# Editing a nanobody against an HTH arsR-type domain-containing protein

The target was an HTH arsR-type domain-containing protein.

Target sequence: MDASQIATLFSMLSDPTRLQVLHALLYAPTGELCVCDLAAGLGRDDTTISHQLRVLRQHKVVAMRKVGRVVYYRLVDEHIRQLLCMGQDHIQEEHVSGGTLDREVLQ

Starting nanobody, numbered sequentially along the chain: QVQLQESGGGLVQAGGSLRLSCAASGNTSSIYAMGWYRQAPGKEREFVAGILSYGFIYYADSVKGRFTISRDNAKNTVYLQMNSLKPEDTAVYYCAVLLRVTRLGGTDADYWGQGTQVTVSS

Predicted starting complex, target first:
């Protein structure tokens, strides 16, 4: 296991603005969104969103596709989608017990 | 264990307006997204508009600028304000709820309403 590479991947997910971008892409009806739609949907300016997408693309978390003058972004693969889903599922789980939740039981 | 109740459909002249409502009840604390889909005769169900629990809003290109989705968090209710209606908007409109992460669109929603007919006459 390359701990440095894995740590870098998780650092991409630790920023609230980047997480909002990733969650918007996760739910996107067509699987992708352009910069202007992401910015409008998040109530942020285009420059801020473009910067976050560039960082995510550099670290291979998102991929882009051009259609004419418009650039669309999507989550790069199913592994990234699954990682975001697992994080969301964990946060939503009701953790009940006198101590530690046994994760093996949650199947 | 989420129940959805749509209302507000009907017959309207082209250029007119309608407001759809969808109230969610039951176990609503885990709702991630709510949205509207529509299905015209002979066509596949298509995404219209959606809103995430954190306020991110999506619109299909065909309705941008004419339809507005909004949410009343206190009532777990979403609304679809449909302005400048066209005959092409004629369809059964379905409310949908996502409890888990799936892409909005298609038939992947966790719960569906019964649908409400919208008919736009020319």
């Amino acid at each position: 296991m390359d701990a440095s590479q894995i740590a870098t991947l998780f650092s991409m997910l630790s920023d609230p603005t980047r997480l909002q971008v990733l969650h918007a892409l996760l739910y996107a009806p067509t699987g992708e969104l352009c910069v202007c739609d992401l910015a409008a949907g998040l109530g942020r300016d285009d420059t801020t969103i473009s910067h976050q997408l560039r960082v995510l693309r550099q670290h291979k978390v998102v991929a882009m596709r051009k259609v004419g003058r418009v650039v669309y972004y999507r989550l790069v693969d199913e592994h990234i989608r699954q990682l975001l889903c697992m994080g969301q599922d964990h946060i939503q789980e009701e953790h009940v017990s006198g101590g530690t939740l046994d994760r093996e039981v949650l199947q | 264990q989420v129940q959805l109740q749509e209302s507000g459909g009907g017959l309207v002249q082209a250029g007119g307006s309608l407001r759809l409502s969808c109230a969610a009840s039951g176990n609503t604390s885990s709702i991630y997204a709510m949205g509207w889909y529509r299905q015209a005769p002979g066509k596949e169900r298509e995404f219209v508009a959606g809103i995430l629990s954190y306020g991110f809003i999506y619109y299909a290109d065909s309705v941008k600028g004419r339809f507005t989705i909004s949410r009343d968090n206190a009532k777990n209710t979403v609304y679809l304000q449909m302005n400048s209606l066209k005959p092409e908007d004629t369809a059964v409109y379905y409310c949908a709820v996502l409890l888990r992460v799936t892409r909005l669109g298609g038939t992947d929603a966790d719960y569906w309403g019964q649908g409400t007919q919208v008919t736009v006459s020319s």

None of these nanobodies was made or assayed, so every structure and every effect on binding is a prediction.

## CDR2 and the surface around target A24 and G41

The first mutant carried Y58R in CDR2. The tyrosine lay against target A24, Y27, A28, P29 and L33 and hydrogen-bonded to the backbone of A24. Predicted affinity was far lower than for the starting design, which remained the parent. The mutant could not be placed reliably on the target, probably because a flexible, charged arginine is a poor substitute for a ring on this largely nonpolar patch.

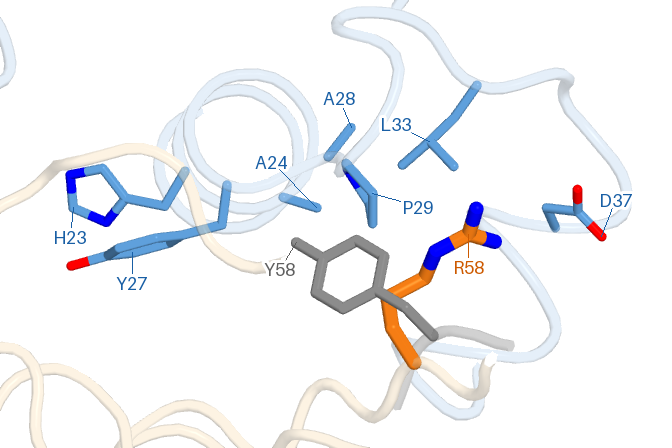
Y58R, with the old side chain in gray, the new one in orange, and target H23, A24, Y27, A28, P29, L33 and D37 in blue. Here and below, any dashes link polar atoms that lie close in one sampled model; a bond that most other predictions lack is treated as absent in the text.

G55L added a side chain to a CDR2 glycine that only grazed target G41. This too gave far lower predicted affinity. No dependable binding geometry emerged; the bulky leucine may have crowded the target helix or disturbed its own loop.

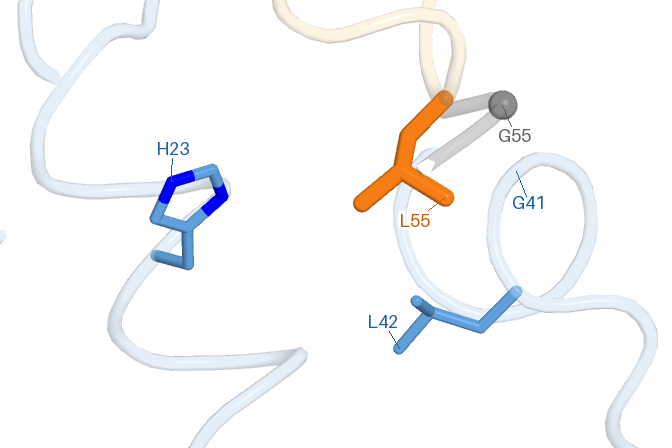
G55L beside target H23, G41 and L42.

G55D replaced the same glycine, at the edge of target G41, with aspartate. Predicted affinity was about unchanged, and the parent was kept. The aspartate made the same glancing contact. Glycine was therefore not essential, and leucine's trouble more likely came from its larger size or nonpolar character.

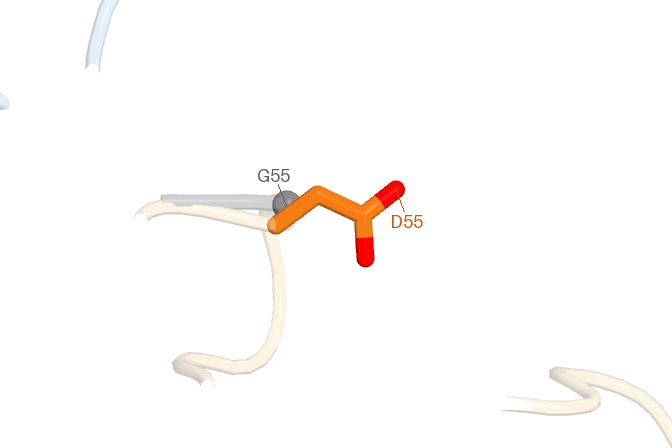
G55D, with no target residue near enough to be drawn.

The next mutant combined F56W in CDR2 with G105M in CDR3. F56 nestled among target A24, L33, L38, G41 and L42, while G105 just brushed target P29. The pair came out far lower in predicted affinity, with no well-defined complex. Tryptophan may be too large for that hydrophobic hollow, although the methionine could also have contributed.

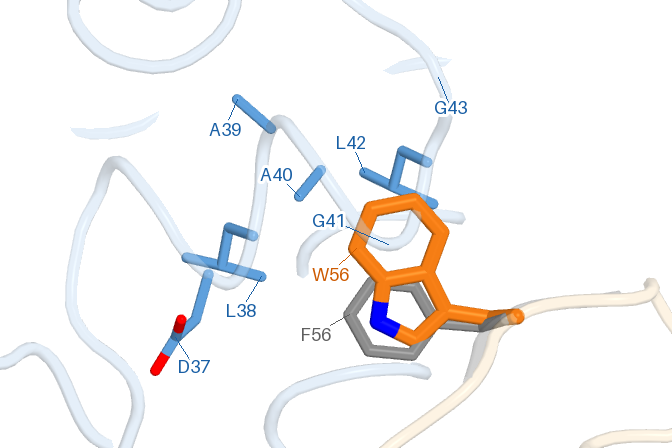
F56W laid onto the parent's pose, near target D37, L38, G41 and L42.

L52E and F56P both fell in CDR2, where L52 rested on target Y27 and F56 occupied the hollow. Predicted affinity dropped far below the parent's, and the nanobody's position became uncertain. Either edit could explain it: glutamate put a charge into a nonpolar contact, and proline removed the aromatic ring while constraining the backbone.

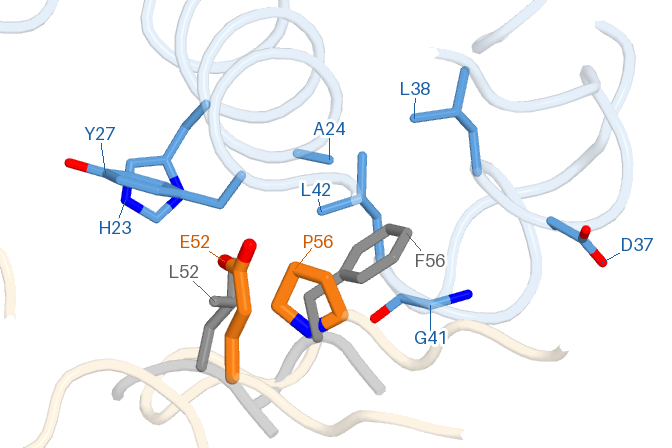
L52E and F56P with target H23, A24, Y27, L38, G41 and L42.

Y32L in CDR1 was paired with Y58K. Y32 had touched target Y27, Q88 and Q92, and Y58 had covered the patch around target A24 and P29. The result was again a far lower predicted affinity, without a trustworthy arrangement to inspect. Lysine plausibly shared arginine's difficulty at position 58, but its effect cannot be separated from that of Y32L.

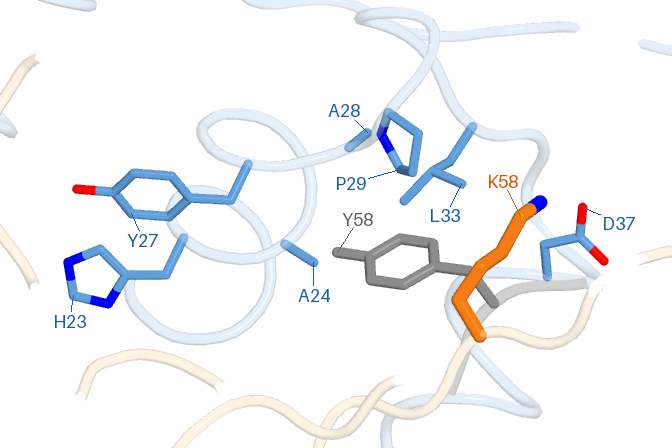
Y58K with target A24, Y27, A28, P29, L33 and D37.

F56W was then combined with R103H in CDR3. F56 filled its hollow, and R103 lay along target A28 and P29, hydrogen-bonding to the proline's backbone. Predicted affinity was far lower, and no convincing complex formed. That both tryptophan mutants fared so poorly suggests a size limit at position 56, though the edit was never tried alone.

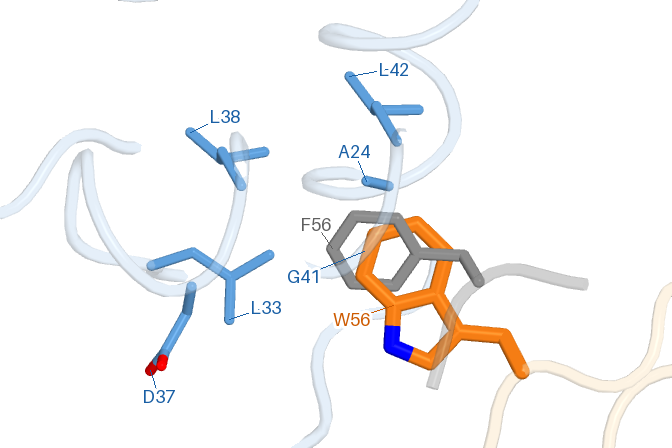
F56W among target A24, L33, D37, L38, G41 and L42.

## CDR3 and its neighbors around target Y27 and Q88

V101L and T102V changed adjacent CDR3 residues. V101 sat against target L26, Y27, C85 and Q88, while T102 only skimmed target L26, Y27 and R81. Predicted affinity was higher, and this mutant became the parent.

L101 kept the valine's contacts, reached target L84 and made a hydrogen bond from its backbone to target R81. V102 stayed as peripheral as the threonine, and binder Y32 lost its contact with target Y27. The longer leucine probably filled the space between the target helices more fully, but the gain belongs to the pair.

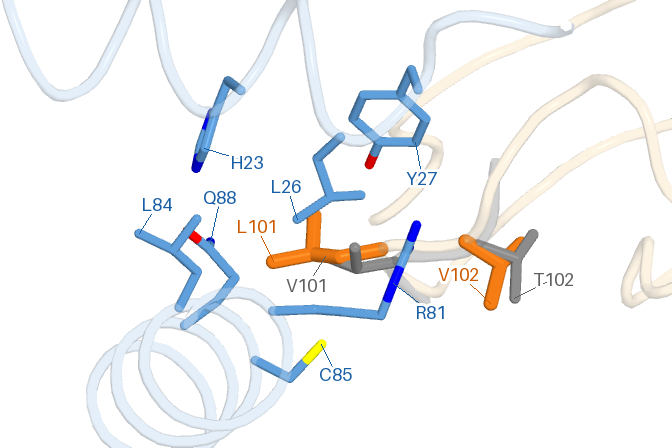
V101L and T102V with target H23, L26, Y27, R81, L84, C85 and Q88.

On this parent, Y54F in CDR2 was made together with R103V. Y54 had only faint contact with target Q20, H23, A24 and L42, and R103 now leaned on target G31. The mutant had lower predicted affinity and was set aside.

F54 settled against target Q20, H23 and L42, but V103 found no lasting contact. Binder Y32 returned to target Y27 and binder R100 gained a salt bridge to target D89, while the hydrogen bonds from Y32 to target Q88 and Q92 and from L101 to target R81 disappeared. Valine may have rearranged CDR3 at a cost that outweighed the new contacts.

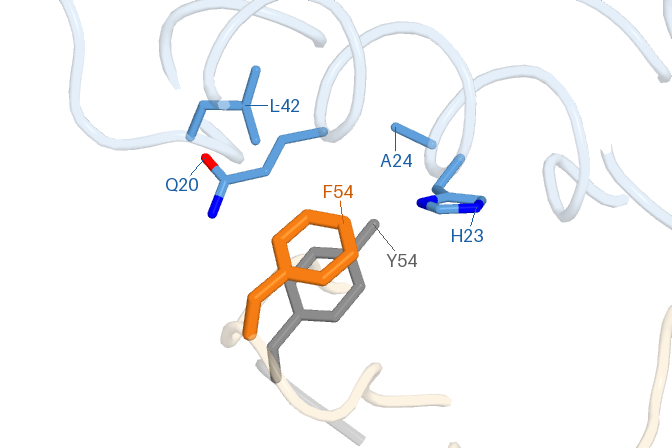
Y54F with target Q20, H23, A24 and L42.

Y32F and R100Y altered two hydrogen-bonding residues: Y32 bonded to and lay against target Q88 and Q92, and the backbone of R100 in CDR3 bonded to target Y27. Together they lowered predicted affinity. The nanobody shifted, with F32 moving onto target H23 and Y27 and Y100 lying against the two glutamines. Binder L101 lost target L26 and Y27 as well as its bond to R81. Removing the hydroxyl at 32 while adding a ring nearby may have drawn the loops out of register.

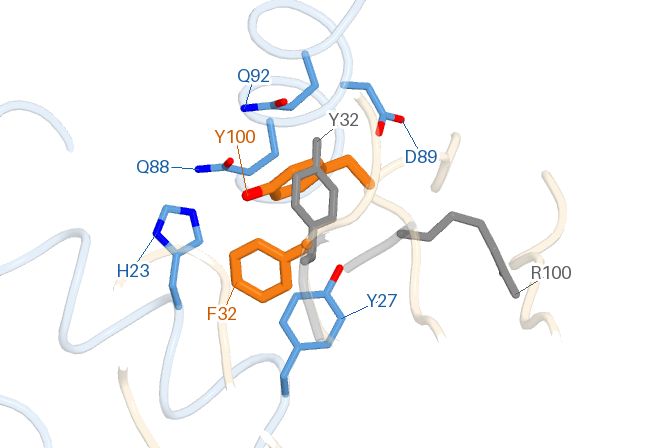
Y32F and R100Y with target H23, Y27, Q88, D89 and Q92.

R100N and L104I involved CDR3 residues whose backbones both hydrogen-bonded to target Y27; L104 bonded to its main chain and also rested against it. Predicted affinity was far lower, and the mutant had no reliable placement. Both new residues could in principle make the same backbone bonds, so I suspect a change in loop shape, perhaps from isoleucine's branching close to the main chain.

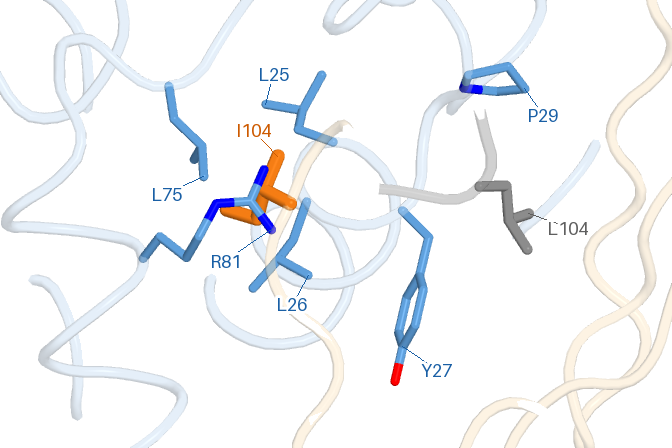
L104I laid onto the parent's pose, near target L25, L26, Y27, P29, L75 and R81.

L104Y changed only that leucine beside target Y27. By itself it made predicted affinity far lower, leaving no credible complex. A large ring probably could not fit there while the two backbones stayed close enough to bond. Together with the isoleucine mutant, this suggests that the site is sensitive to side-chain shape.

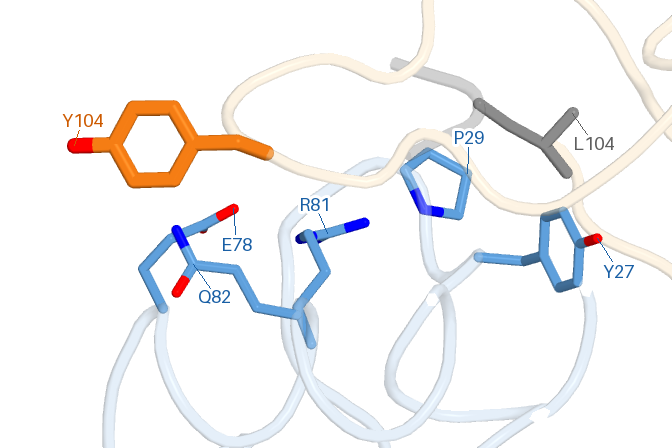
L104Y laid onto the parent's pose, near target Y27, P29, E78, R81 and Q82.

## The loops along target H23, L42 and Q88

Y54T was combined with L98Y in CDR3. Y54 sat loosely by target Q20, H23, A24 and L42, and L98 contacted target Y27. Predicted affinity came out higher, and both edits were carried into the new parent. T54 scarcely reached target H23, and Y98 had no persistent contact with the target. The contacts do not explain this gain, and neither edit can be credited alone.

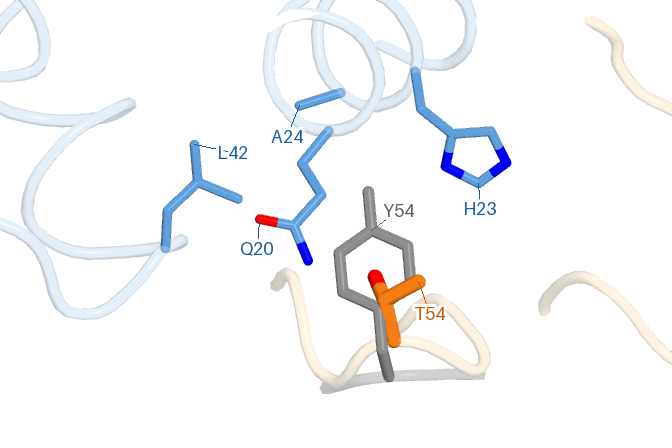
Y54T with target Q20, H23, A24 and L42.

Y32N and L99V came next. Y32 hydrogen-bonded to target Q88 and Q92, whereas L99 in CDR3 had no regular partner on the target. Predicted affinity hardly moved, so the parent stayed. N32 kept the bond to Q88, V99 brushed target Y27 and Q88, and binder L101 picked up target L84 again, a contact that had lapsed in the parent. A smaller polar residue seemed adequate at 32, at least alongside V99.

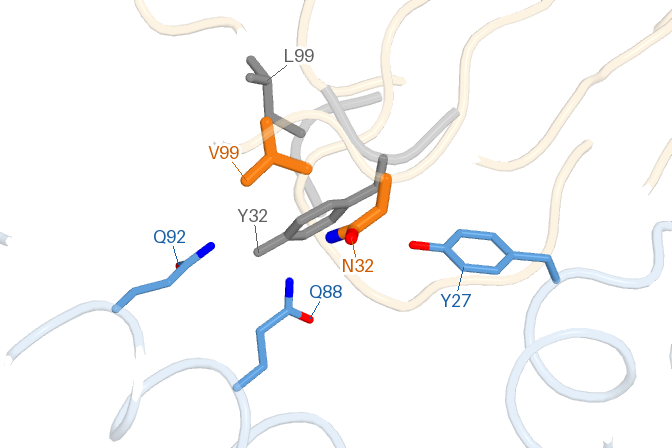
Y32N and L99V with target Y27, Q88 and Q92.

F56A removed the ring that sat among target A24, L33, L38, G41 and L42. Far lower predicted affinity followed, with no settled position for the nanobody. A methyl group presumably left the hollow mostly empty. As a lone edit, this was the clearest evidence that the modelled interface depended on F56.

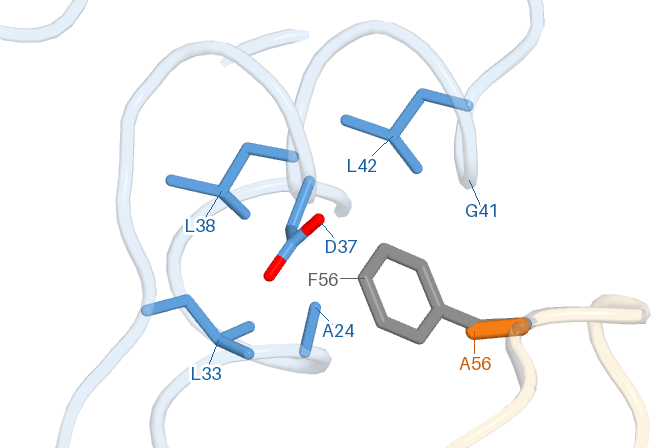
F56A laid onto the parent's pose, among target A24, L33, D37, L38, G41 and L42.

Y58L and L101P changed CDR2 and CDR3 together. Y58 bonded to the backbone of target A24 and covered target Y27, A28, P29 and L33; L101 touched target L26, Y27, C85 and Q88 and bonded to R81. Predicted affinity was far lower, and the complex was poorly defined. Leucine lacks the tyrosine's flat ring and hydroxyl, while proline shortens the side chain and restricts the loop, so either could have been responsible.

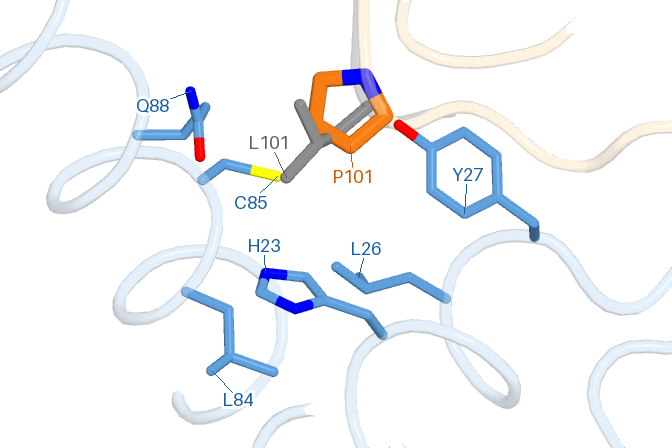
L101P with target H23, L26, Y27, L84, C85 and Q88.

T54F replaced the CDR2 threonine that lightly touched target H23. Predicted affinity was higher, and the edit was kept. F54 lay against target Q20, H23 and L42, and binder L101 gained contacts with target H23 and L84. The phenyl ring probably covered a surface that threonine was too short to reach and that tyrosine had met only loosely. F54 had made the same contacts alongside R103V, which points to the valine as the cause of that earlier loss, although the parents differed.

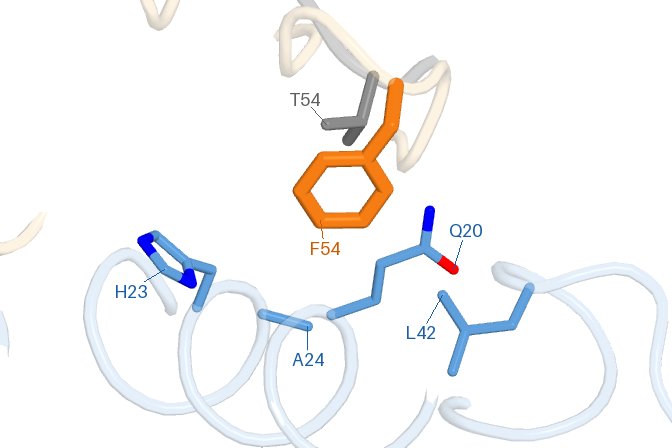
T54F with target Q20, H23, A24 and L42.

## The interface as a whole

This last mutant was the best design, with far higher predicted affinity than the start and a confidently modelled interface. Its net edits were Y54F, L98Y, V101L and T102V.

Final nanobody: QVQLQESGGGLVQAGGSLRLSCAASGNTSSIYAMGWYRQAPGKEREFVAGILSFGFIYYADSVKGRFTISRDNAKNTVYLQMNSLKPEDTAVYYCAVYLRLVRLGGTDADYWGQGTQVTVSS

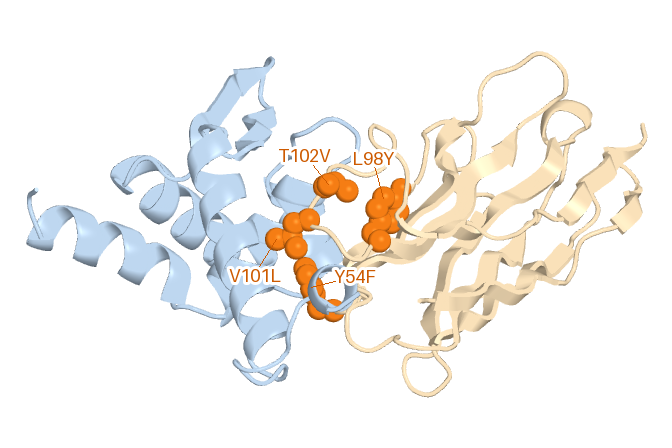
The final complex, with the target in pale blue, the nanobody in pale orange and the side chains that differ from the start as orange spheres.

The predictions favor a binder with an aromatic CDR2: phenylalanine at 54 against target Q20, H23 and L42, phenylalanine at 56 in the hydrophobic hollow, and tyrosine at 58 to cover the neighboring patch and bond to the backbone of target A24. Binder A33 and L52 flank target Y27, and framework F47 meets target P29, though none was varied alone.

In CDR3 they favor leucine at 101, reaching toward target L84 and C85, and leucine at 104, with the backbones of binder 100 and 104 holding target Y27. V102 and Y98 arrived in favorable pairs, but their own contributions are unknown. Binder position 32 appears to suit a side chain that can hydrogen-bond to target Q88.

The changes to avoid are a positive charge at 58, a small residue or probably a larger ring at 56, leucine at 55 and tyrosine at 104. On the weaker evidence of paired edits, the predictions also discourage glutamate at 52, proline at 56 or 101, valine at 103 and isoleucine at 104.